Changes to a minibinder against a GNAT family acetyltransferase

The target is a GNAT family acetyltransferase from Thermoplasmata.

Target sequence: MTNFIVRSYIKKDEKQVIQLWKMSNLIIPKNNPLRDIDEKIRFQPDLFLVGLLDKKLIGTIMVGYEGHRGWINYLAIHQEFRGKGFGVKLMDYATEILTNMGCQKINVQIRKTNNSVIEFYKKLGFTDDEVISYGKRIEEIDNVSK

Starting binder sequence: MKKLSKEERRRLKRELRRQAAERAREESGSDFPVPVLVFPVDGSDRDVQRDLVRETAALFVAYMRRRQQ

Predicted complex (target, then binder):
């Protein structure tokens, strides 16, 4: 009997996680995935979850709760295992964790051109909030004050 | 997928809880292991899956709260 296992990330997973994110097009030159993992592990280490079949890491989900809203980042399923319900399983677990923490709404950000991801979240009951998302990078210390 | 009887669901839940407890001890090595969720891929009963997800998530959050104390 093959089991799908979901557990918190550990350091030995790093290479498989990075490989999965590369194959999933989640790594672009201006992002630093190793820093993103390190920052998450320093803040809420238990909430970076991985999904495994046997010893193969086939999924990730980074779960956030800032005290008001839940957030999902880095949801990824290995391409050979997509369409088989593993993403739904990760989201179901993340949702129950957030519910037990007192969260009442979960947000995601989806590129407008990524129709398959939009449909995935719509099937899970997510709706378009009809807002504009603005972001500002605040890490200017090394470049500005020097 | 064949629907499981009530007794078959109970046996499956017991086995999955046992596997989850064993895996959690392996990962943490402590008296307060980090909860691990285990799903059977082939023949998963939706009621069993929902129950295990809810139970494991509650244990997970309880673990997180204890770590904060």
């Amino acid at each position: 009997m093959t089991n799908f296992i979901v557990r918190s990330y550990i350091k030995k997973d790093e290479k498989q996680v990075i490989q999965l994110w590369k194959m999933s097009n989640l790594i672009i030159p201006k992002n630093n995935p190793l820093r993103d993992i390190d920052e998450k592990i320093r803040f809420q280490p238990d909430l970076f979850l991985v999904g495994l079949l046997d010893k193969k890491l086939i999924g990730t989900i980074m779960v956030g709760y800032e005290g008001h809203r839940g957030w999902i980042n880095y949801l990824a399923i290995h391409q050979e295992f997509r369409g088989k319900g593993f993403g739904v399983k990760l989201m179901d677990y993340a949702t129950e964790i957030l519910t037990n923490m007192g969260c009442q709404k979960i947000n995601v950000q989806i590129r407008k051109t990524n129709n398959s991801v939009i449909e995935f979240y719509k099937k899970l009951g997510f709706t378009d909030d009809e807002v504009i998302s603005y972001g500002k990078r605040i890490e200017e210390i090394d470049n500005v004050s020097k | 997928m064949k629907k499981l009887s009530k007794e078959e669901r109970r046996r499956l839940k017991r086995e999955l809880r046992r596997q989850a407890a064993e895996r959690a001890r392996e990962e943490s090595g402590s008296d307060f292991p980090v909860p691990v969720l285990v799903f059977p891929v082939d023949g998963s009963d939706r009621d069993v899956q929902r129950d295990l997800v809810r139970e494991t998530a509650a244990l997970f959050v309880a673990y997180m709260r204890r770590r904060q104390q």

Every structure and outcome here is computed, and none comes from a measurement.

The first step is Phe60Leu, in the binder's second helix, where the phenylalanine lies against target Asp46, Leu47, Leu49 and Ile97. Predicted binding is stronger, and this design becomes the incumbent on which further changes are made. Leucine keeps only the contact with Ile97. The lost contacts do not explain a gain, though a smaller hydrophobic side chain may let the helix settle more comfortably.

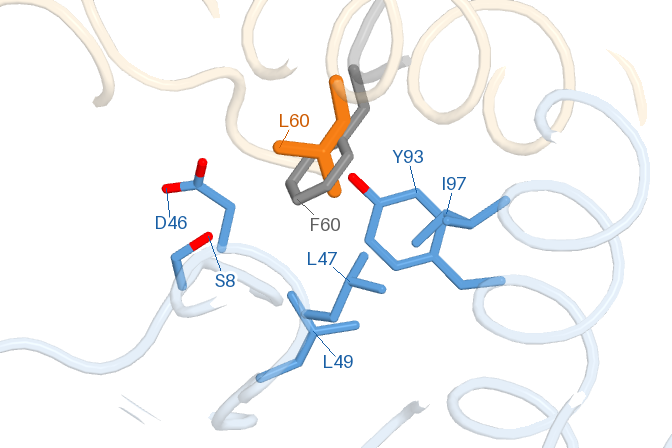
Phe60Leu near target Asp46, Leu47, Leu49 and Ile97, with the old side chain gray, the new one orange and target residues blue. Each close-up shows one of several predicted models, with close polar atoms joined by dashes; a bond that most other predictions lack is treated as absent in the text.

Next comes Phe39Lys/Arg54Asn. Phe39, on the binder's strand, pairs its backbone with target Phe4 and touches Phe4, Val6 and Lys89, while binder Arg54 forms a salt bridge with target Glu96. The result is a far poorer predicted binder and is dropped. Lys39 now hydrogen bonds to target Tyr65 and Gly67, and Asn54 meets target Gln44. The binder has moved to another surface, suggesting that the two changes together undermine the original docking.

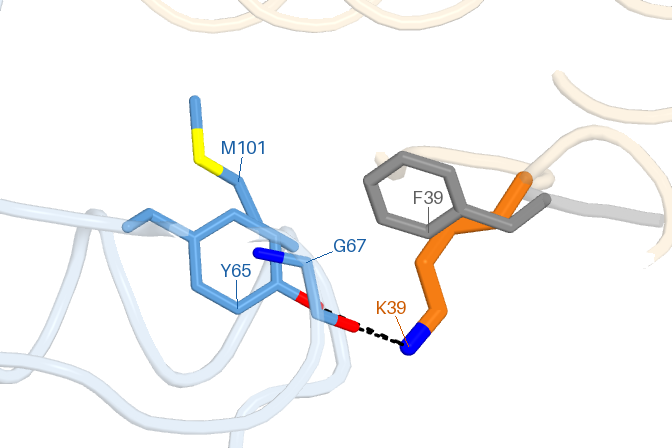
Phe39Lys with target Tyr65, Gly67 and Met101, the old binder superposed on the new pose.

Arg23Lys/Thr56Leu/Ala58Lys involves both binder helices. Arg23, in the first, rests on target Ile5; in the second, Thr56 meets target Tyr93 and Ala58 grazes target Asn100. Predicted affinity is lower, so the incumbent stays. Leu56 and Lys58 keep the same partners, but Lys23 has no lasting contact. Uncovering Ile5 is a plausible cost, although it cannot be separated from the other changes.

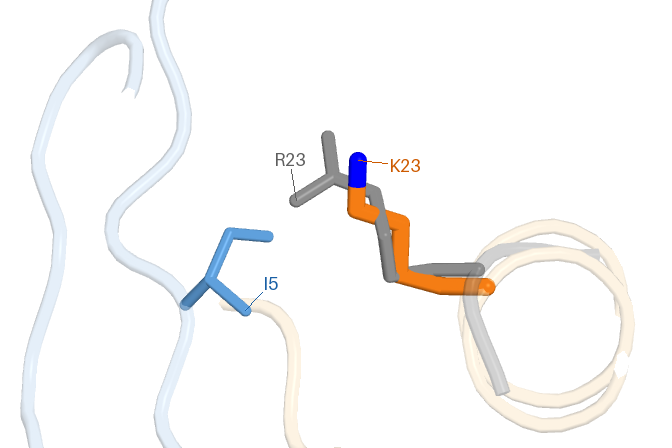
Arg23Lys beside target Ile5.

Arg25Ala trims a side chain in the first helix that has no consistent contact with the target. Predicted binding is essentially unchanged, and the change is not kept. Alanine finds no partner either, so this position seems to contribute little to the interface.

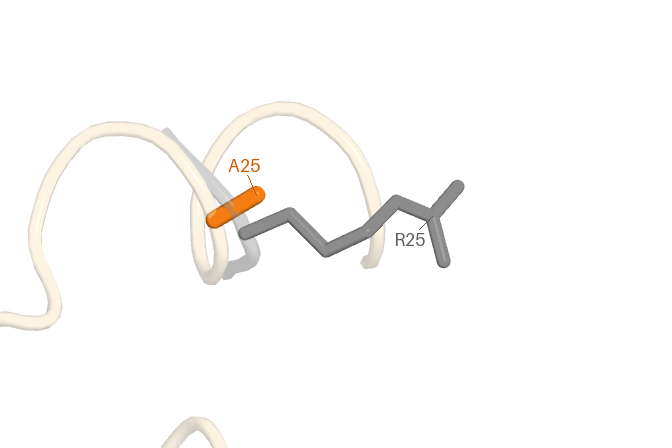
Arg25Ala, with no target residue near enough to show.

In Leu37Phe/Pro40Asn/Leu60Trp, strand residue Leu37 starts out paired with target Val6 and touching Tyr93, Pro40 brushes the target's first three residues, and Leu60 sits on target Ile97. The combination is computed to be strongly unfavorable and is discarded. Phe37 keeps the same contacts, Asn40 lies against target Met1, and Trp60 reaches target Ser8, Asp46, Leu49 and Ile97, hydrogen bonding to the Asp46 backbone. Those extra contacts bring no net benefit. Too much bulk at 60 would fit the earlier preference for leucine over phenylalanine, but losing proline's backbone restraint could also matter.

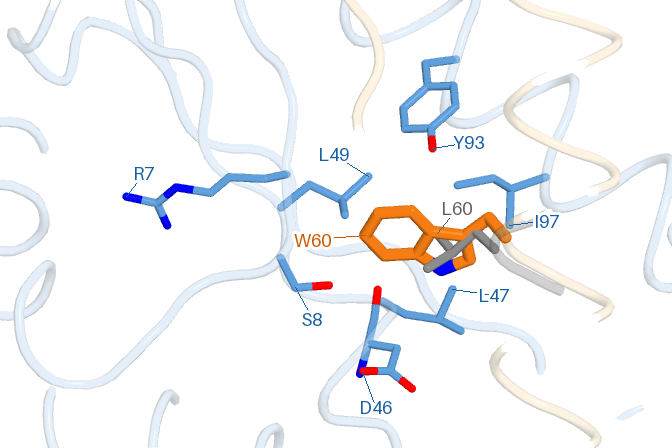
Leu60Trp among target Ser8, Asp46, Leu49, Ile97 and their neighbors.

Thr56Ile/Met64Arg alters the second helix, where Thr56 touches target Tyr93 and Met64 lies across target Asp46, Leu47 and Met101. This design is predicted to bind worse and is set aside. Ile56 still meets Tyr93, but Arg64 loses Met101, and binder Arg67 loses its salt bridge to Asp46. A charged group may suit this partly hydrophobic patch less well than methionine. Position 56 is also suspect, since both hydrophobic replacements there occur in poorer predicted binders.

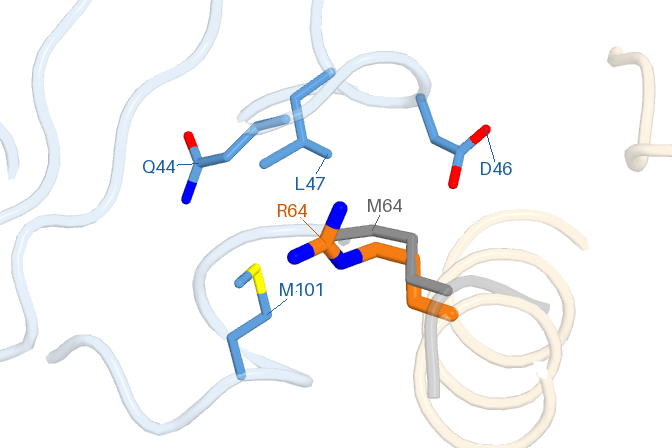
Met64Arg with target Gln44, Asp46, Leu47 and Met101.

Tyr63Phe removes the hydroxyl from a second-helix ring that leans on target Asp46. Predicted affinity is about the same, and tyrosine stays. Phenylalanine makes the same contact, which suggests that the ring is sufficient for it.

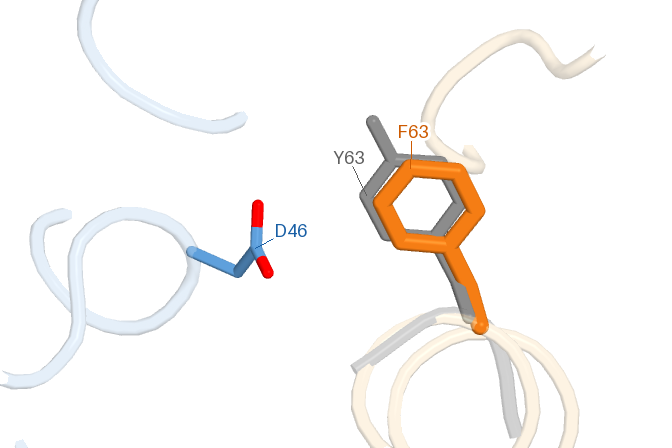
Tyr63Phe next to target Asp46.

Phe39Tyr adds a hydroxyl to the strand residue that touches target Phe4, Val6 and Lys89. The change is computed to be neutral and is not adopted. Tyrosine preserves the backbone pairing and the contacts with Phe4 and Lys89, though not Val6. Either ring appears to serve here.

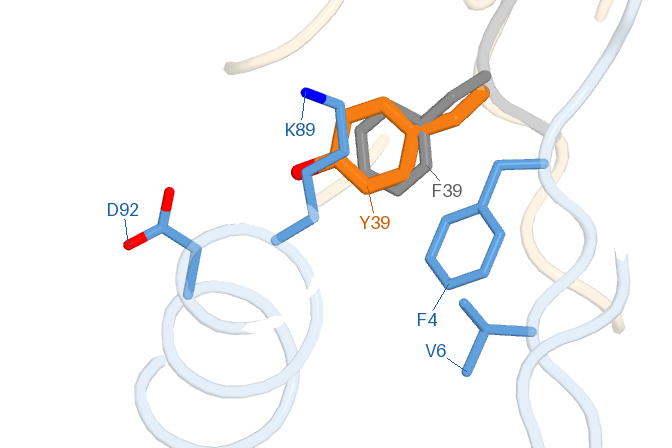
Phe39Tyr with target Phe4, Val6, Lys89 and Asp92.

Ala58Gly takes the methyl group from a second-helix residue that only skims target Asn100. Predicted binding holds level, leaving the incumbent in place. Glycine is just as marginal a contact, and its usual cost to helix stability does not show in the outcome.

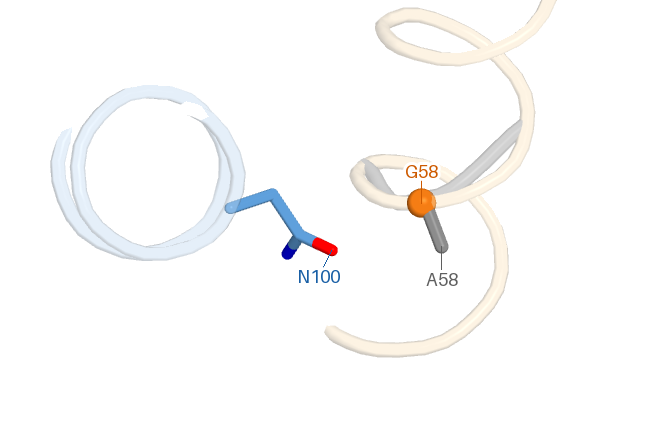
Ala58Gly near target Asn100.

Ala57Lys/Val61Thr falls in the middle of the second helix. Ala57 nestles against target Tyr93, Glu96 and Ile97, and Val61 against target Ile97, Asn100 and Met101. Predicted binding is much weaker, and neither change is retained. Lys57 forms a salt bridge with target Asp92 and Thr61 hydrogen bonds to Asn100, but both leave Ile97 and the binder shifts. Binder Gln19 also loses its hydrogen bond to target Asn3. The new polar interactions probably cannot repay the loss of close hydrophobic packing.

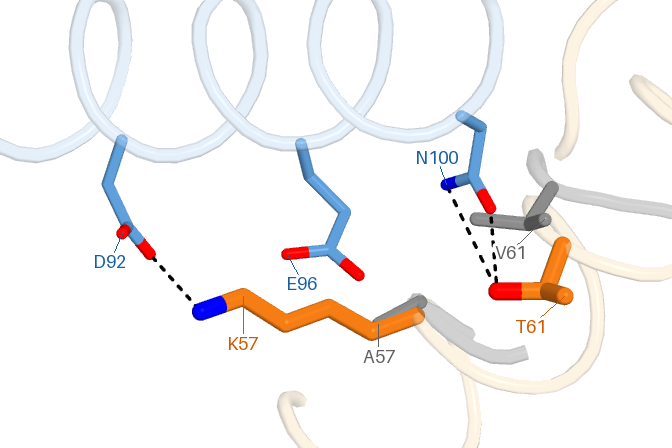
Ala57Lys/Val61Thr with target Asp92, Glu96 and Asn100, the old binder overlaid on the new pose.

The next step is Val41Ile/Ala58Lys/Ala62Glu. Val41, in the loop after the strand, makes a backbone hydrogen bond to target Thr2 and touches Asn3; Ala58 hardly reaches target Asn100, and Ala62 has no regular partner. The design is predicted to bind about as well as the incumbent, which stays. Ile41 adds target Leu53 and Phe86 with no evident benefit, while the helix positions remain peripheral. Lys58 is tolerated here, making it a less likely cause of the loss with Arg23Lys/Thr56Leu/Ala58Lys.

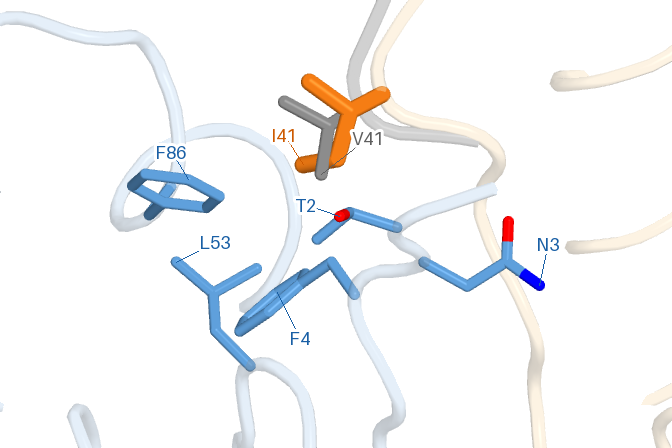
Val41Ile with target Thr2, Asn3, Phe4, Leu53 and Phe86.

Arg23Trp/Ala57Lys replaces the arginine on target Ile5 and the alanine facing target Tyr93, Glu96 and Ile97. Predicted affinity is far lower, and the pair is rejected. The binder cannot be placed reliably, so no new contacts can be read. Both designs carrying Lys57 fare very badly, hinting that there is little room there, but neither tests that change alone.

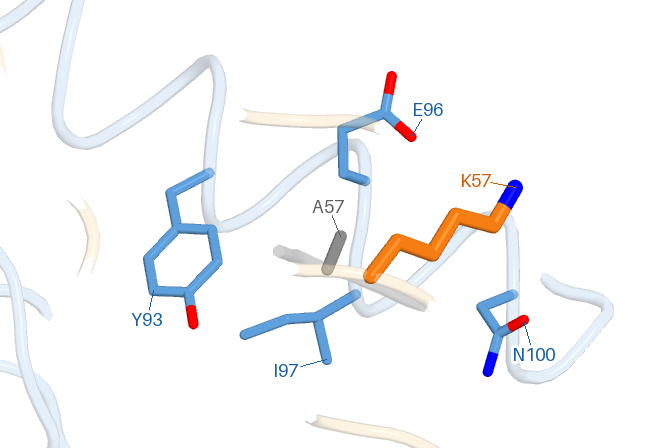
Ala57Lys with target Tyr93, Glu96, Ile97 and Asn100.

Asp31Gly/Phe32Arg/Val53Arg changes two binder loop residues without stable target contacts, along with a second-helix valine that touches target Tyr93 and Glu96. This is a better predicted binder, and all three changes pass into the incumbent. Arg53 keeps both partners and adds target Asp92, while the loop residues stay unengaged. Elsewhere, binder Pro40 and Val41 gain target Met1 and Phe86 respectively, and Leu37 loses its packing against target Val6. A long, positive side chain plausibly suits the two acidic neighbors, although the loop changes may contribute through flexibility or charge.

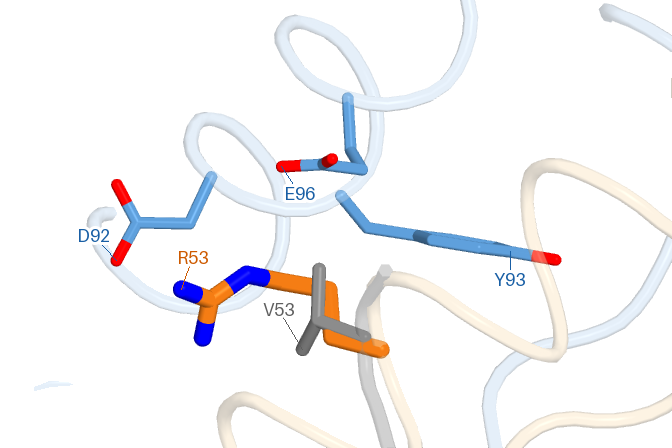
Val53Arg beside target Asp92, Tyr93 and Glu96.

In Ala20Leu/Val41Leu/Arg50Asp, only Val41 starts with persistent contacts, to target Thr2, Asn3, Phe4 and Phe86; Ala20 and Arg50 lie in the first and second helices. The set is computed to be highly unfavorable and goes no further. Leu41 keeps the same partners, and the other two still have none. Binder Arg54 loses its salt bridge to target Glu96 and Pro40 leaves target Met1, while Leu37 regains target Val6 and Asp42 engages target Thr2. These exchanges do not account for so large a loss.

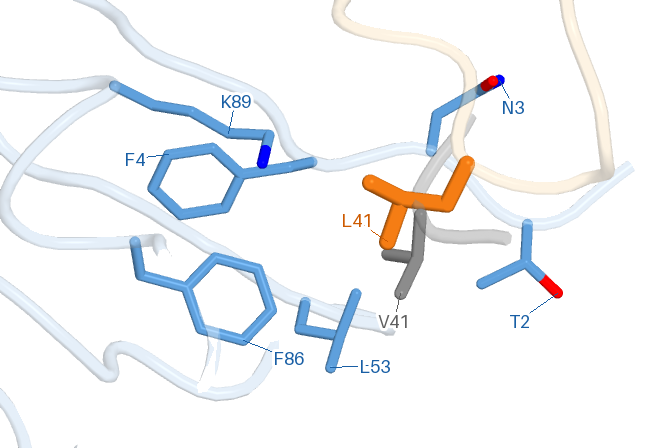
Val41Leu among target Thr2, Asn3, Phe4 and Phe86.

Leu16Met/Arg23Asn/Val38Phe acts where the binder's first helix and strand meet the target's strand. Leu16 grazes target Asn3, Arg23 covers target Ile5, and Val38 sits against that same stretch. The design is predicted to bind far worse, so the incumbent stands. Met16 has no lasting contact, Asn23 scarcely reaches Ile5, and Phe38 lies on Asn3, which loses its hydrogen bond with binder Gln19. A new salt bridge from binder Arg32 to target Asp46 does not compensate. Crowding at 38 and lost contact at 23 are both possible causes.

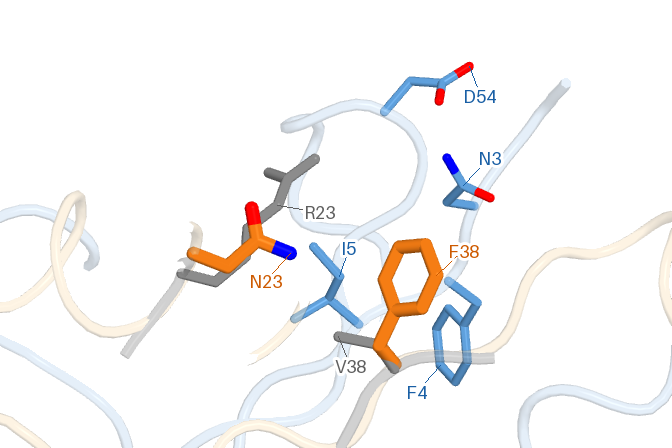
Arg23Asn/Val38Phe with target Asn3, Phe4, Ile5 and Asp54.

Val36Leu/Leu37Phe enlarges a loop residue lying on target Arg7 and the strand residue that pairs with target Val6 and touches Tyr93. There is no appreciable difference in predicted affinity, and the pair is not carried forward. Leu36 adds target Ile5 and Phe37 keeps its partners, while binder Val41 loses target Phe4. Phe37 thus seems tolerable, pointing toward Asn40 or Trp60 in the earlier step that included it.

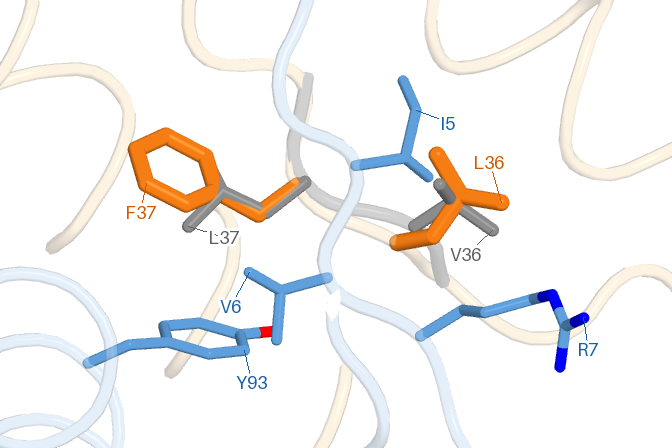
Val36Leu/Leu37Phe with target Ile5, Val6, Arg7 and Tyr93.

Gln49Asp/Arg50Asp places two acids early in the second helix, where Gln49 just brushes target Lys89 and Arg50 has no fixed partner. Predicted binding is stronger, and both changes are kept. Asp49 forms a salt bridge with Lys89, while Asp50 stays free. Binder Arg53 takes over the salt bridge to target Glu96 from Arg54, and Val41 loses target Phe4 and Phe86. Better charge pairing is the likely reason, though neither change is isolated. Asp50 is evidently acceptable here, which shifts suspicion for the earlier loss toward Leu20 or Leu41.

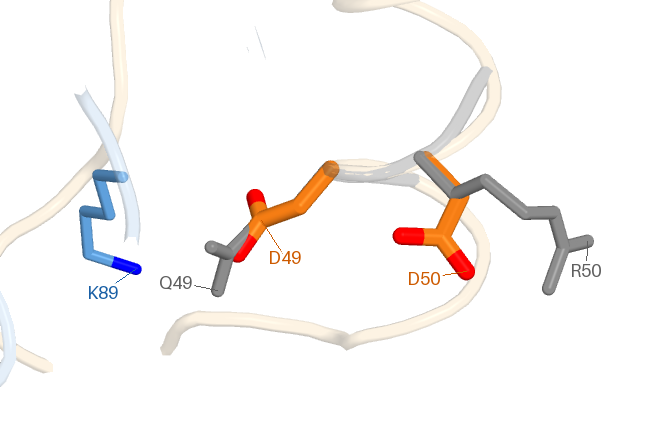
Gln49Asp/Arg50Asp near target Lys89.

This incumbent is the best design overall and a far better predicted binder than the start. It carries Asp31Gly/Phe32Arg/Gln49Asp/Arg50Asp/Val53Arg/Phe60Leu.

Final binder sequence: MKKLSKEERRRLKRELRRQAAERAREESGSGRPVPVLVFPVDGSDRDVDDDLRRETAALLVAYMRRRQQ

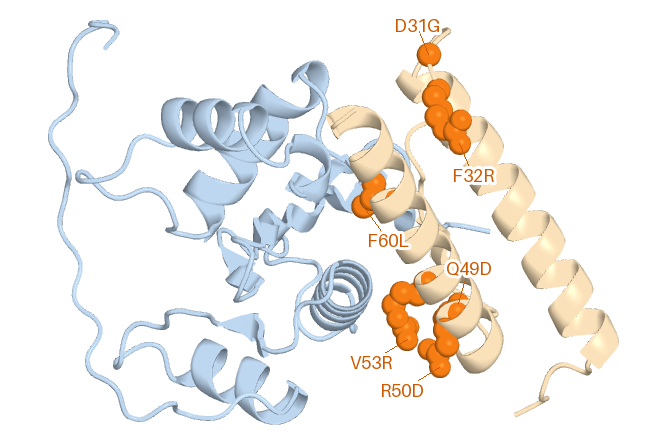
The final complex, with the target pale blue, the binder pale orange and side chains that differ from the start as orange spheres.

The predictions favor a binder that pairs with the target's first strand, using backbone hydrogen bonds from binder positions 37, 39 and 41 to target Val6, Phe4 and Thr2. Leucine or phenylalanine serves at 37, phenylalanine or tyrosine at 39, and valine or isoleucine at 41. Alongside, binder Gln19 and Val38 meet target Asn3, Arg23 covers target Ile5, and Glu27 pairs with target Arg7 and Lys12.

On the second helix, they favor modest hydrophobic side chains: Ala57, Leu60 and Val61 around target Ile97, and Met64 against target Leu47 and Met101, with Thr56 retained on target Tyr93. Complementary charges flank this patch, with binder Asp49, Arg53 and Arg67 facing target Lys89, Glu96 and Asp46 respectively.

The predictions argue against large rings at binder position 60, charged or polar replacements at 57, 61 and 64, lysine at 39, and replacing Arg23 or Val38. Apart from leucine over phenylalanine at 60, these cautions rest on combined changes. Added contacts alone are a poor guide to predicted affinity for this target, which appears to depend more on intact strand pairing, a snug hydrophobic center and matched charges at its edges.